Researcher: The target is an Hpt domain-containing protein from Microbacterium: MSSSVISESEPHLTVDPQRLERLCADLDGDTEAVTGFISAFVRMWPARLDRVRGAVHRNDVEAILDSALSIRSSSGMIGAAQLGAVAVDVERCGRRGDVTGAHALIPRLSTAGSATVTVLSEMLVAGRY

The starting binder is an antibody Fv: VH: QVQLQQWGAGLLKPSETLSLTCAVYGVSSRRYYWYWIRQPPGKGLEWIGEITYYGSINYNPSLKSRVTISVDTSKNQFSLKLSSVTAADTAVYYCARLEFRREGGIPIPKMIWGQGTMVTVSS VL: DIQMTQSPSSLSASVGDRVTITCRASQSVLNHLNWYQQKPGKAPKLLIYAASRLQSGVPSRFSGSGSGTDFTLTISSLQPEDFATYYCQQTWGKTITFGQGTKLEIK

Here is the predicted structure of the unmutated complex.
């Protein structure tokens, strides 16, 4: 059970601060590098979502899998557990060739990604993570 | 409109524990940053510590051994305890809360301050 | 900790003057720098965030510039209500720190 002051079921708690602390420690306390990862995630998210959409539109199973793995990896690095979970579901659709299933997940992926970007962009303005 | 109100004892003897509470009123955000900041008379601002809605807590290293900050989410209250006070702890103490509103996709900060509590530690 | 040094410590100016206050960080804070205005007996008021972004409701005569270690607050045409103490604040470091303040007085 999390000891967070926010309920673990709250949708607005989409980024795990302990994962960000671990990322900072893995980078030898380089808070500039961590901020760079956060800033890059916010900047790149529209293109990452569009990559999945395009792959689904083309029925390109390999591209669905590759784009989902990219989202899963970047989400894991910054602790975006909700977005990461949706990316895993899209990844599974890619592995089994289920383009219809991947298409059905796009709204969830978009919503989770937008929520993640909202939290991260506020952290950048506050200067705290 | 979101407002903060703070209270606590304003006169202490050396070695006592300072205890202040801040409450938020009005329609407030679930994503917030709470701060305690103090200002000795005629001097500048000093950050005491912070707690965020996701549970991150940070303290000023010069005060860390004596300070505890906490949130009671059921009461929407934010508290400061500072133990073993001396005359050097005499200051106006402020709670402050950072929230955000969105303008398009751009977060705009909303910084909300309590009215301040003058705390005097007799020497 | 990151030390923030403001210049000048105090300043006398007339209504209509252009006023410049500087803030230097002991190490880079990127753009994680805020400016506050404080009047006697009142809590500080946020003017500028992210080094150069004007807070909602703050008059456009206020502007901020700089990045890294050197930052400037400018008031383009001083008004009577601008006489106050101004603080820079960095939020980059583990410890948030403020400059020592610049008291702006009427000449």
């Amino acid at each position: 059970m999390s000891s967070s002051v926010i309920s673990e079921s709250e949708p607005h708690l989409t980024v795990d601060p302990q994962r960000l602390e671990r990322l900072c420690a893995d980078l030898d306390g380089d808070t500039e590098a961590v901020t760079g990862f956060i800033s890059a995630f916010v900047r790149m998210w529209p293109a990452r979502l569009d990559r999945v959409r395009g792959a689904v539109h083309r029925n390109d199973v390999e591209a669905i899998l590759d784009s989902a793995l990219s989202i899963r990896s970047s989400s894991g690095m910054i602790g975006a557990a909700q977005l990461g979970a949706v990316a895993v579901d899209v990844e599974r659709c890619g592995r089994r060739g289920d383009v219809t299933g991947a298409h059905a997940l796009i709204p969830r992926l978009s919503t989770a990604g937008s929520a993640t970007v909202t939290v991260l962009s506020e952290m950048l303005v506050a200067g705290r993570y | 409109q979101v407002q903060l109100q703070q209270w606590g004892a304003g006169l202490l003897k050396p070695s006592e524990t300072l205890s202040l509470t801040c409450a938020v009123y009005g329609v407030s955000s679930r994503r917030y940053y709470w701060y305690w900041i103090r200002q000795p008379p005629g001097k500048g601002l000093e950050w005491i510590g912070e707690i965020t809605y996701y549970g991150s807590i940070n303290y000023n290293p010069s005060l860390k051994s004596r300070v505890t900050i906490s949130v009671d989410t059921s009461k929407n209250q934010f508290s400061l305890k500072l133990s073993s006070v001396t005359a050097a702890d005499t200051a106006v103490y402020y709670c402050a809360r950072l929230e955000f509103r969105r303008e398009g996709g751009i977060p705009i900060p909303k910084m909300i301050w309590g009215q301040g509590t003058m705390v005097t530690v007799s020497s | 900790d990151i030390q923030m040094t403001q210049s000048p410590s105090s300043l006398s100016a007339s209504v209509g003057d252009r006023v410049t206050i500087t803030c230097r960080a002991s190490q880079s804070v990127l753009n994680h720098l805020n400016w506050y205005q404080q009047k006697p007996g009142k809590a500080p008021k946020l003017l500028i965030y992210a080094a150069s972004r004007l807070q909602s409701g703050v008059p456009s005569r206020f502007s901020g510039s700089g990045s890294g270690t050197d930052f400037t607050l400018t008031i383009s045409s001083l008004q009577p209500e601008d006489f106050a103490t101004y603080y820079c604040q960095q939020t980059w470091g583990k410890t948030i720190t403020f400059g020592q303040g610049t008291k702006l007085e009427i000449k």

How does it sit?

Modeller: All structures and effects here come from a structure prediction model, so real binding may differ. Binder residues are marked HC or LC and numbered sequentially along each chain; unmarked residues are the target's.

The Fv covers the target's last helix and tail. HC Phe100 lies against Glu122 and Val125, and HC Tyr33 against Ala126 and Arg128. Salt bridges join HC Arg31 to Glu122 and HC Glu50 to Arg128, while LC Trp92 reaches another helix around Glu32.

Researcher: What do HC Y32D and G55A do?

Modeller: Neither original residue has a lasting target contact. Predicted binding is far weaker, with no reliable placement. Lost contacts cannot explain this; the loops may change shape.

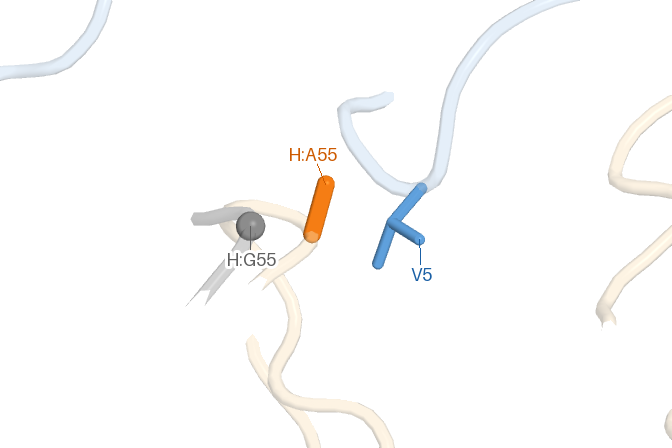
HC G55A near Val5, with old side chains gray, new ones orange and target residues blue. Only one of the repeated predictions is pictured each time, with dashes for its possible hydrogen bonds; the text goes by what most predictions agree on, which may be fewer bonds.

Researcher: And HC Y33F with F100L?

Modeller: The original rings cover Ala126 and Arg128, and Glu122 and Val125, respectively. The calculation strongly disfavors the pair, leaving the pose uncertain. Losing either the hydroxyl or the broad ring against the helix could be responsible.

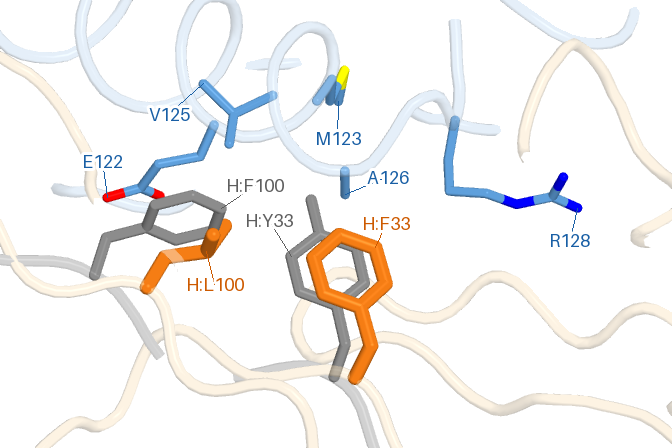
HC Y33F and F100L with Glu122, Val125, Ala126 and Arg128.

Researcher: What about HC R30Q, L98Q and F100L?

Modeller: HC Arg30 grazes Ile6, HC Leu98 meets Ala126, and HC Phe100 covers the helix. Predicted affinity decreases sharply, and no convincing complex emerges, perhaps because nonpolar packing is eroded.

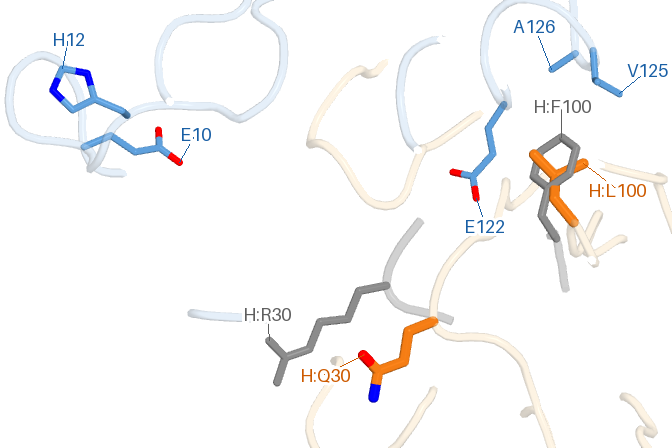
HC F100L and R30Q with His12, Glu122 and Val125.

Researcher: HC M111D with LC L30G and W92S?

Modeller: HC Met111 has no steady target partner; LC Leu30 touches Glu32, and LC Trp92 touches Thr31, Glu32 and Thr35. The set is predicted to be highly deleterious, without a dependable pose. Smaller side chains may sacrifice packing, or the charge may disturb CDR-H3.

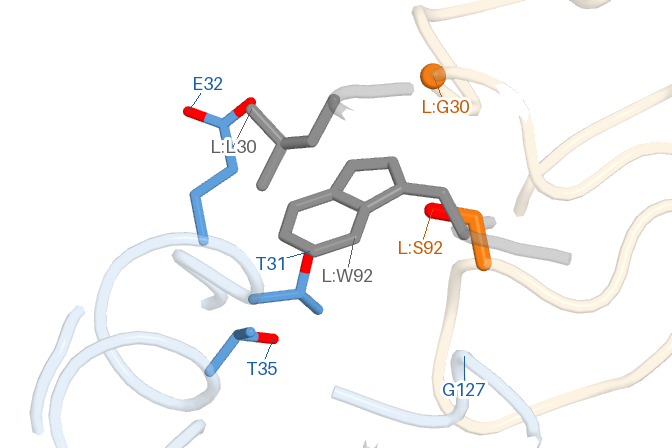
LC W92S and L30G with Thr31, Glu32 and Thr35.

Researcher: How about HC Y35F and L98G?

Modeller: HC Tyr35 brushes Arg128, and HC Leu98 rests against Ala126. This variant is far inferior by the score and cannot be placed confidently. Glycine might leave a cavity or loosen the loop.

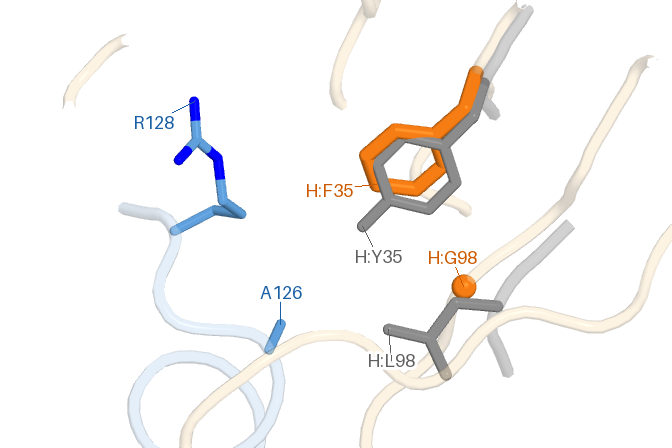
HC L98G and Y35F overlaid on the earlier pose, with Ala126 and Arg128.

Researcher: Still from the start, what of HC R30K, HC E50D and LC T91I?

Modeller: HC Arg30 skims Ile6, HC Glu50 pairs with Arg128, and LC Thr91 hydrogen-bonds to Ala126's backbone and, through its own backbone, to Arg128. Predicted affinity increases, making this the incumbent.

The pose shifts. LC Ile91 lies against Gly127, HC Asp50 keeps the salt bridge, and HC Lys30 has no stable contact. HC Thr52 and HC Asn58 now meet Arg128, although LC Leu30 leaves Glu32. Closer enclosure of the tail may help, but no single substitution can be credited.

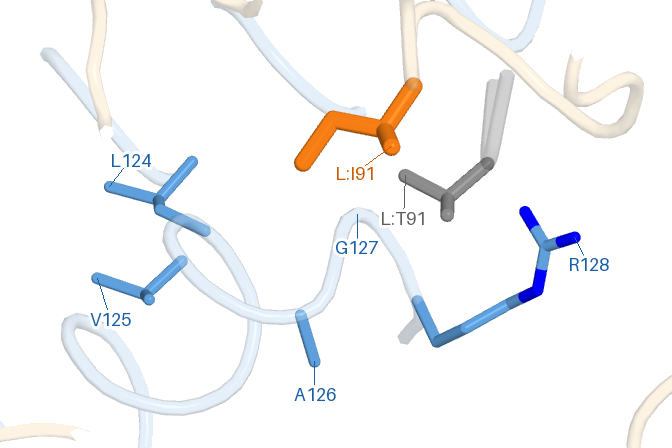
LC T91I with Ala126, Gly127 and Arg128.

Researcher: What happens with LC W92N and G93S?

Modeller: LC Trp92 contacts Glu32 and Thr35, and LC Gly93's backbone hydrogen-bonds to Arg128. The pair is predicted to be neutral, so the incumbent stays. In a shifted pose, both new residues bond to Arg128 through their backbones, and the serine touches Thr31 and Tyr129. Gains seem to offset losses.

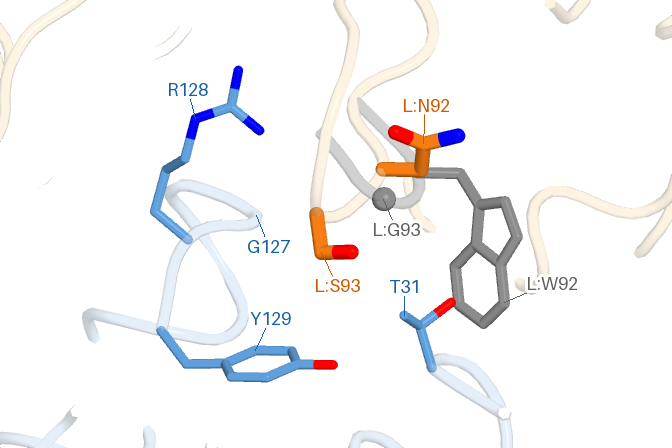
LC G93S and W92N with Thr31, Arg128 and Tyr129, the old binder overlaid on the new pose.

Researcher: And HC Y53K with F100L?

Modeller: HC Tyr53 lies against His12, and HC Phe100 against Glu122 and Val125. Predicted binding is much weaker, and the pose is unresolved. HC F100L is again a suspect, though it is not isolated.

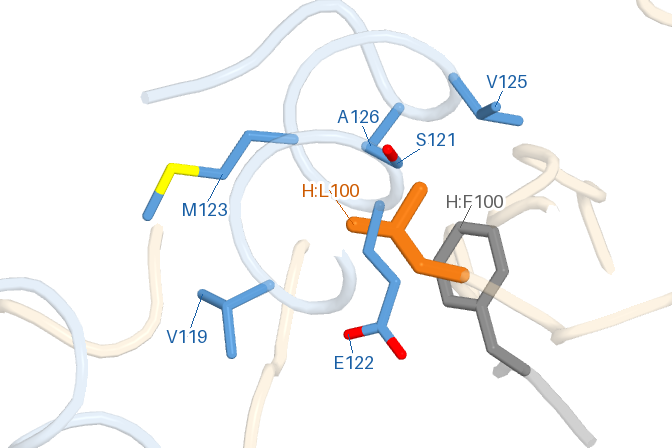
HC F100L overlaid on the earlier pose, with Glu122 and Val125.

Researcher: HC W34S with LC G93R?

Modeller: HC Trp34 has no persistent target contact, while LC Gly93 has its backbone bond to Arg128. The calculation favors the pair, and both carry forward. LC Arg93 only grazes Thr31, but LC Lys94 gains a salt bridge to Glu21. That pairing may outweigh the hydrogen bonds lost, though each substitution's share is unclear.

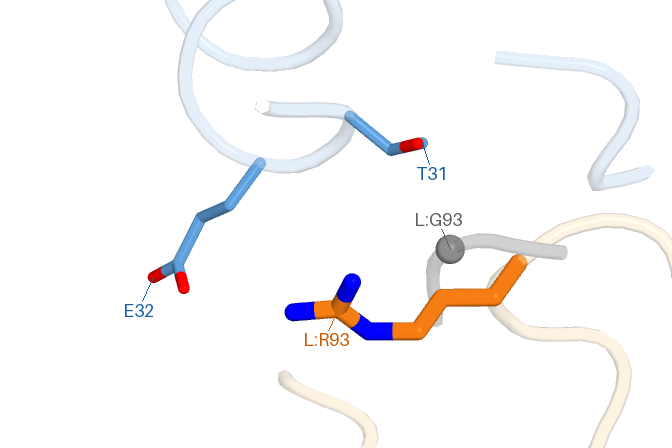
LC G93R with Thr31 and Glu32.

Researcher: How do HC Y33F, T52K and P107V fare?

Modeller: HC Tyr33 touches Ala126 and Arg128, HC Thr52 touches Arg128, and HC Pro107 touches Glu122. Predicted affinity decreases. The phenylalanine keeps both partners and the valine meets Ser121 and Glu122, but the lysine puts positive charge beside Arg128. Repulsion is a plausible cause, as is HC Phe100 losing Val125.

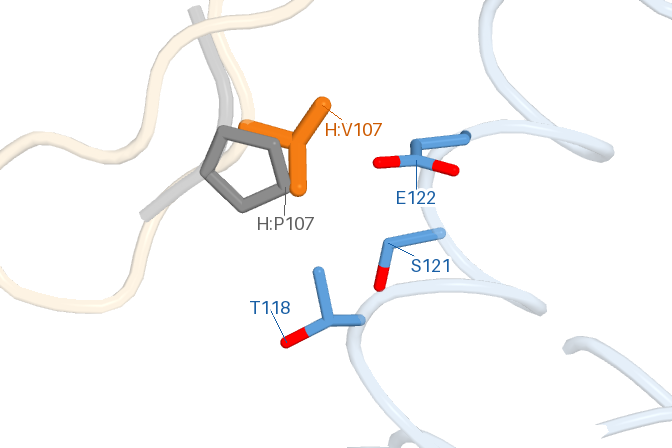
HC P107V with Thr118, Ser121 and Glu122.

Researcher: What about HC Y33G and Y35W?

Modeller: HC Tyr33 covers Ala126 and Arg128, while HC Tyr35 just reaches Ala126. This round is strongly disfavored by the calculation, with no trustworthy pose. Removing one ring and enlarging another probably spoils the tail's seat.

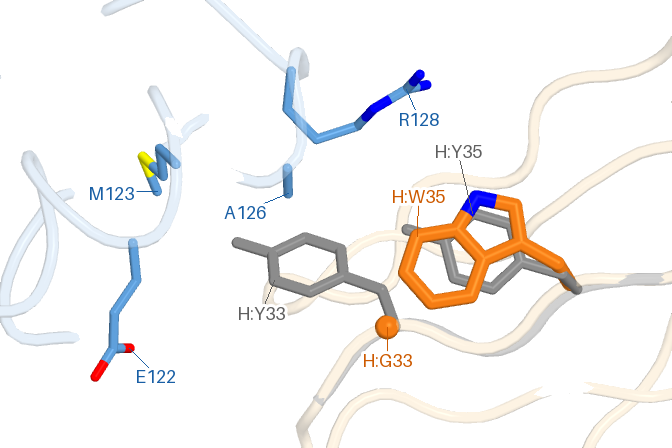
HC Y33G and Y35W overlaid on the earlier pose, with Ala126 and Arg128.

Researcher: And HC D50E with K110E?

Modeller: HC Asp50 pairs with Arg128; HC Lys110 has no regular target partner. The combination is predicted to be beneficial and becomes the incumbent. The restored HC Glu50 keeps the bridge, and HC Glu110 makes no steady contact. LC His32 gains Gly127 and a hydrogen bond to Tyr129's backbone, while LC Trp92 trades Glu32 and Thr35 for Tyr129. The benefit may therefore be indirect.

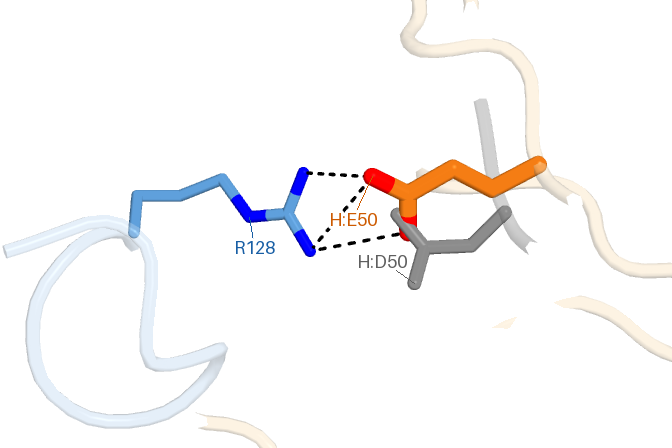
HC D50E with Arg128.

Researcher: HC F100N with LC Y49N?

Modeller: HC Phe100 spans Glu122 and Val125, and LC Tyr49 lightly touches Val125. Predicted binding is far weaker. LC Asn49 still brushes Val125, but HC Asn100 retains only Glu122, and LC Arg93 loses a salt bridge it has by now formed with Glu21. A small polar side chain probably covers valine poorly.

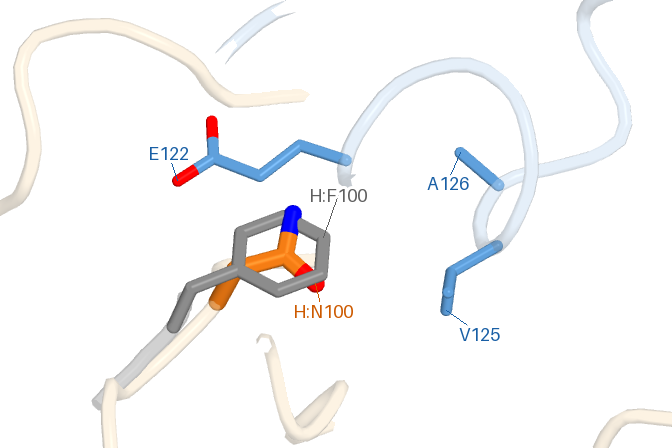
HC F100N with Glu122, Val125 and Ala126.

Researcher: What of HC R31Q, HC R102F and LC L30F?

Modeller: HC Arg31 touches Val119 and pairs with Glu122, HC Arg102 hydrogen-bonds to Thr118, and LC Leu30 meets Glu32 and Thr35. The variant is greatly inferior by the score. All three replacements still touch the target, but the salt bridge, hydrogen bond and Thr35 contact disappear. Packing apparently cannot replace those polar links.

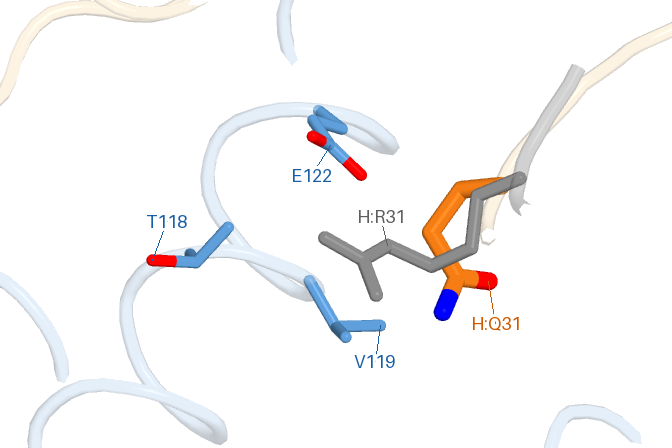
HC R31Q with Thr118, Val119 and Glu122.

Researcher: Which design is best overall?

Modeller: The incumbent carries HC R30K, W34S and K110E with LC T91I and G93R. Its predicted binding is far stronger than the start's, with a confidently modelled interface: VH: QVQLQQWGAGLLKPSETLSLTCAVYGVSSKRYYSYWIRQPPGKGLEWIGEITYYGSINYNPSLKSRVTISVDTSKNQFSLKLSSVTAADTAVYYCARLEFRREGGIPIPEMIWGQGTMVTVSS VL: DIQMTQSPSSLSASVGDRVTITCRASQSVLNHLNWYQQKPGKAPKLLIYAASRLQSGVPSRFSGSGSGTDFTLTISSLQPEDFATYYCQQIWRKTITFGQGTKLEIK

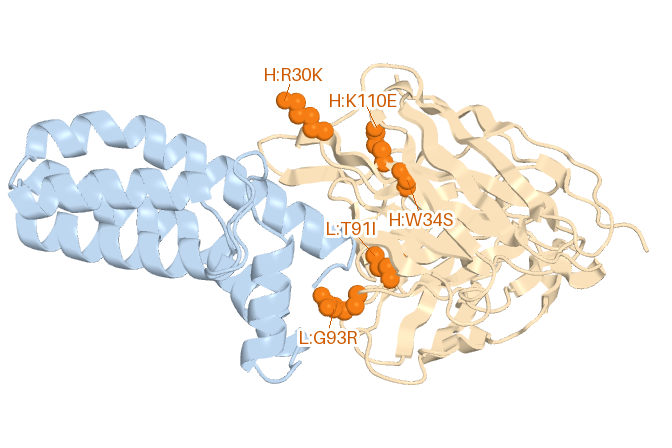
The final complex, with the target pale blue, the binder pale orange and changed side chains as orange spheres.

Researcher: What does this target want from a binder?

Modeller: The predictions favor matched charges around a packed center. An acid at HC 50, either glutamate or aspartate, meets Arg128; HC Arg31 meets Glu122; and LC Arg93 and LC Lys94 meet Glu21. Aromatic HC Tyr33 and HC Phe100, with nonpolar HC Leu98 and LC Ile91, cover Val125 through Arg128. HC Arg102 hydrogen-bonds to Thr118, and LC His32 to the backbone of Leu124 and Tyr129.

They disfavor shrinking the central side chains, placing positive charge beside Arg128, and removing the polar links to the helix. Because every round combines substitutions, these preferences for individual positions remain inferences.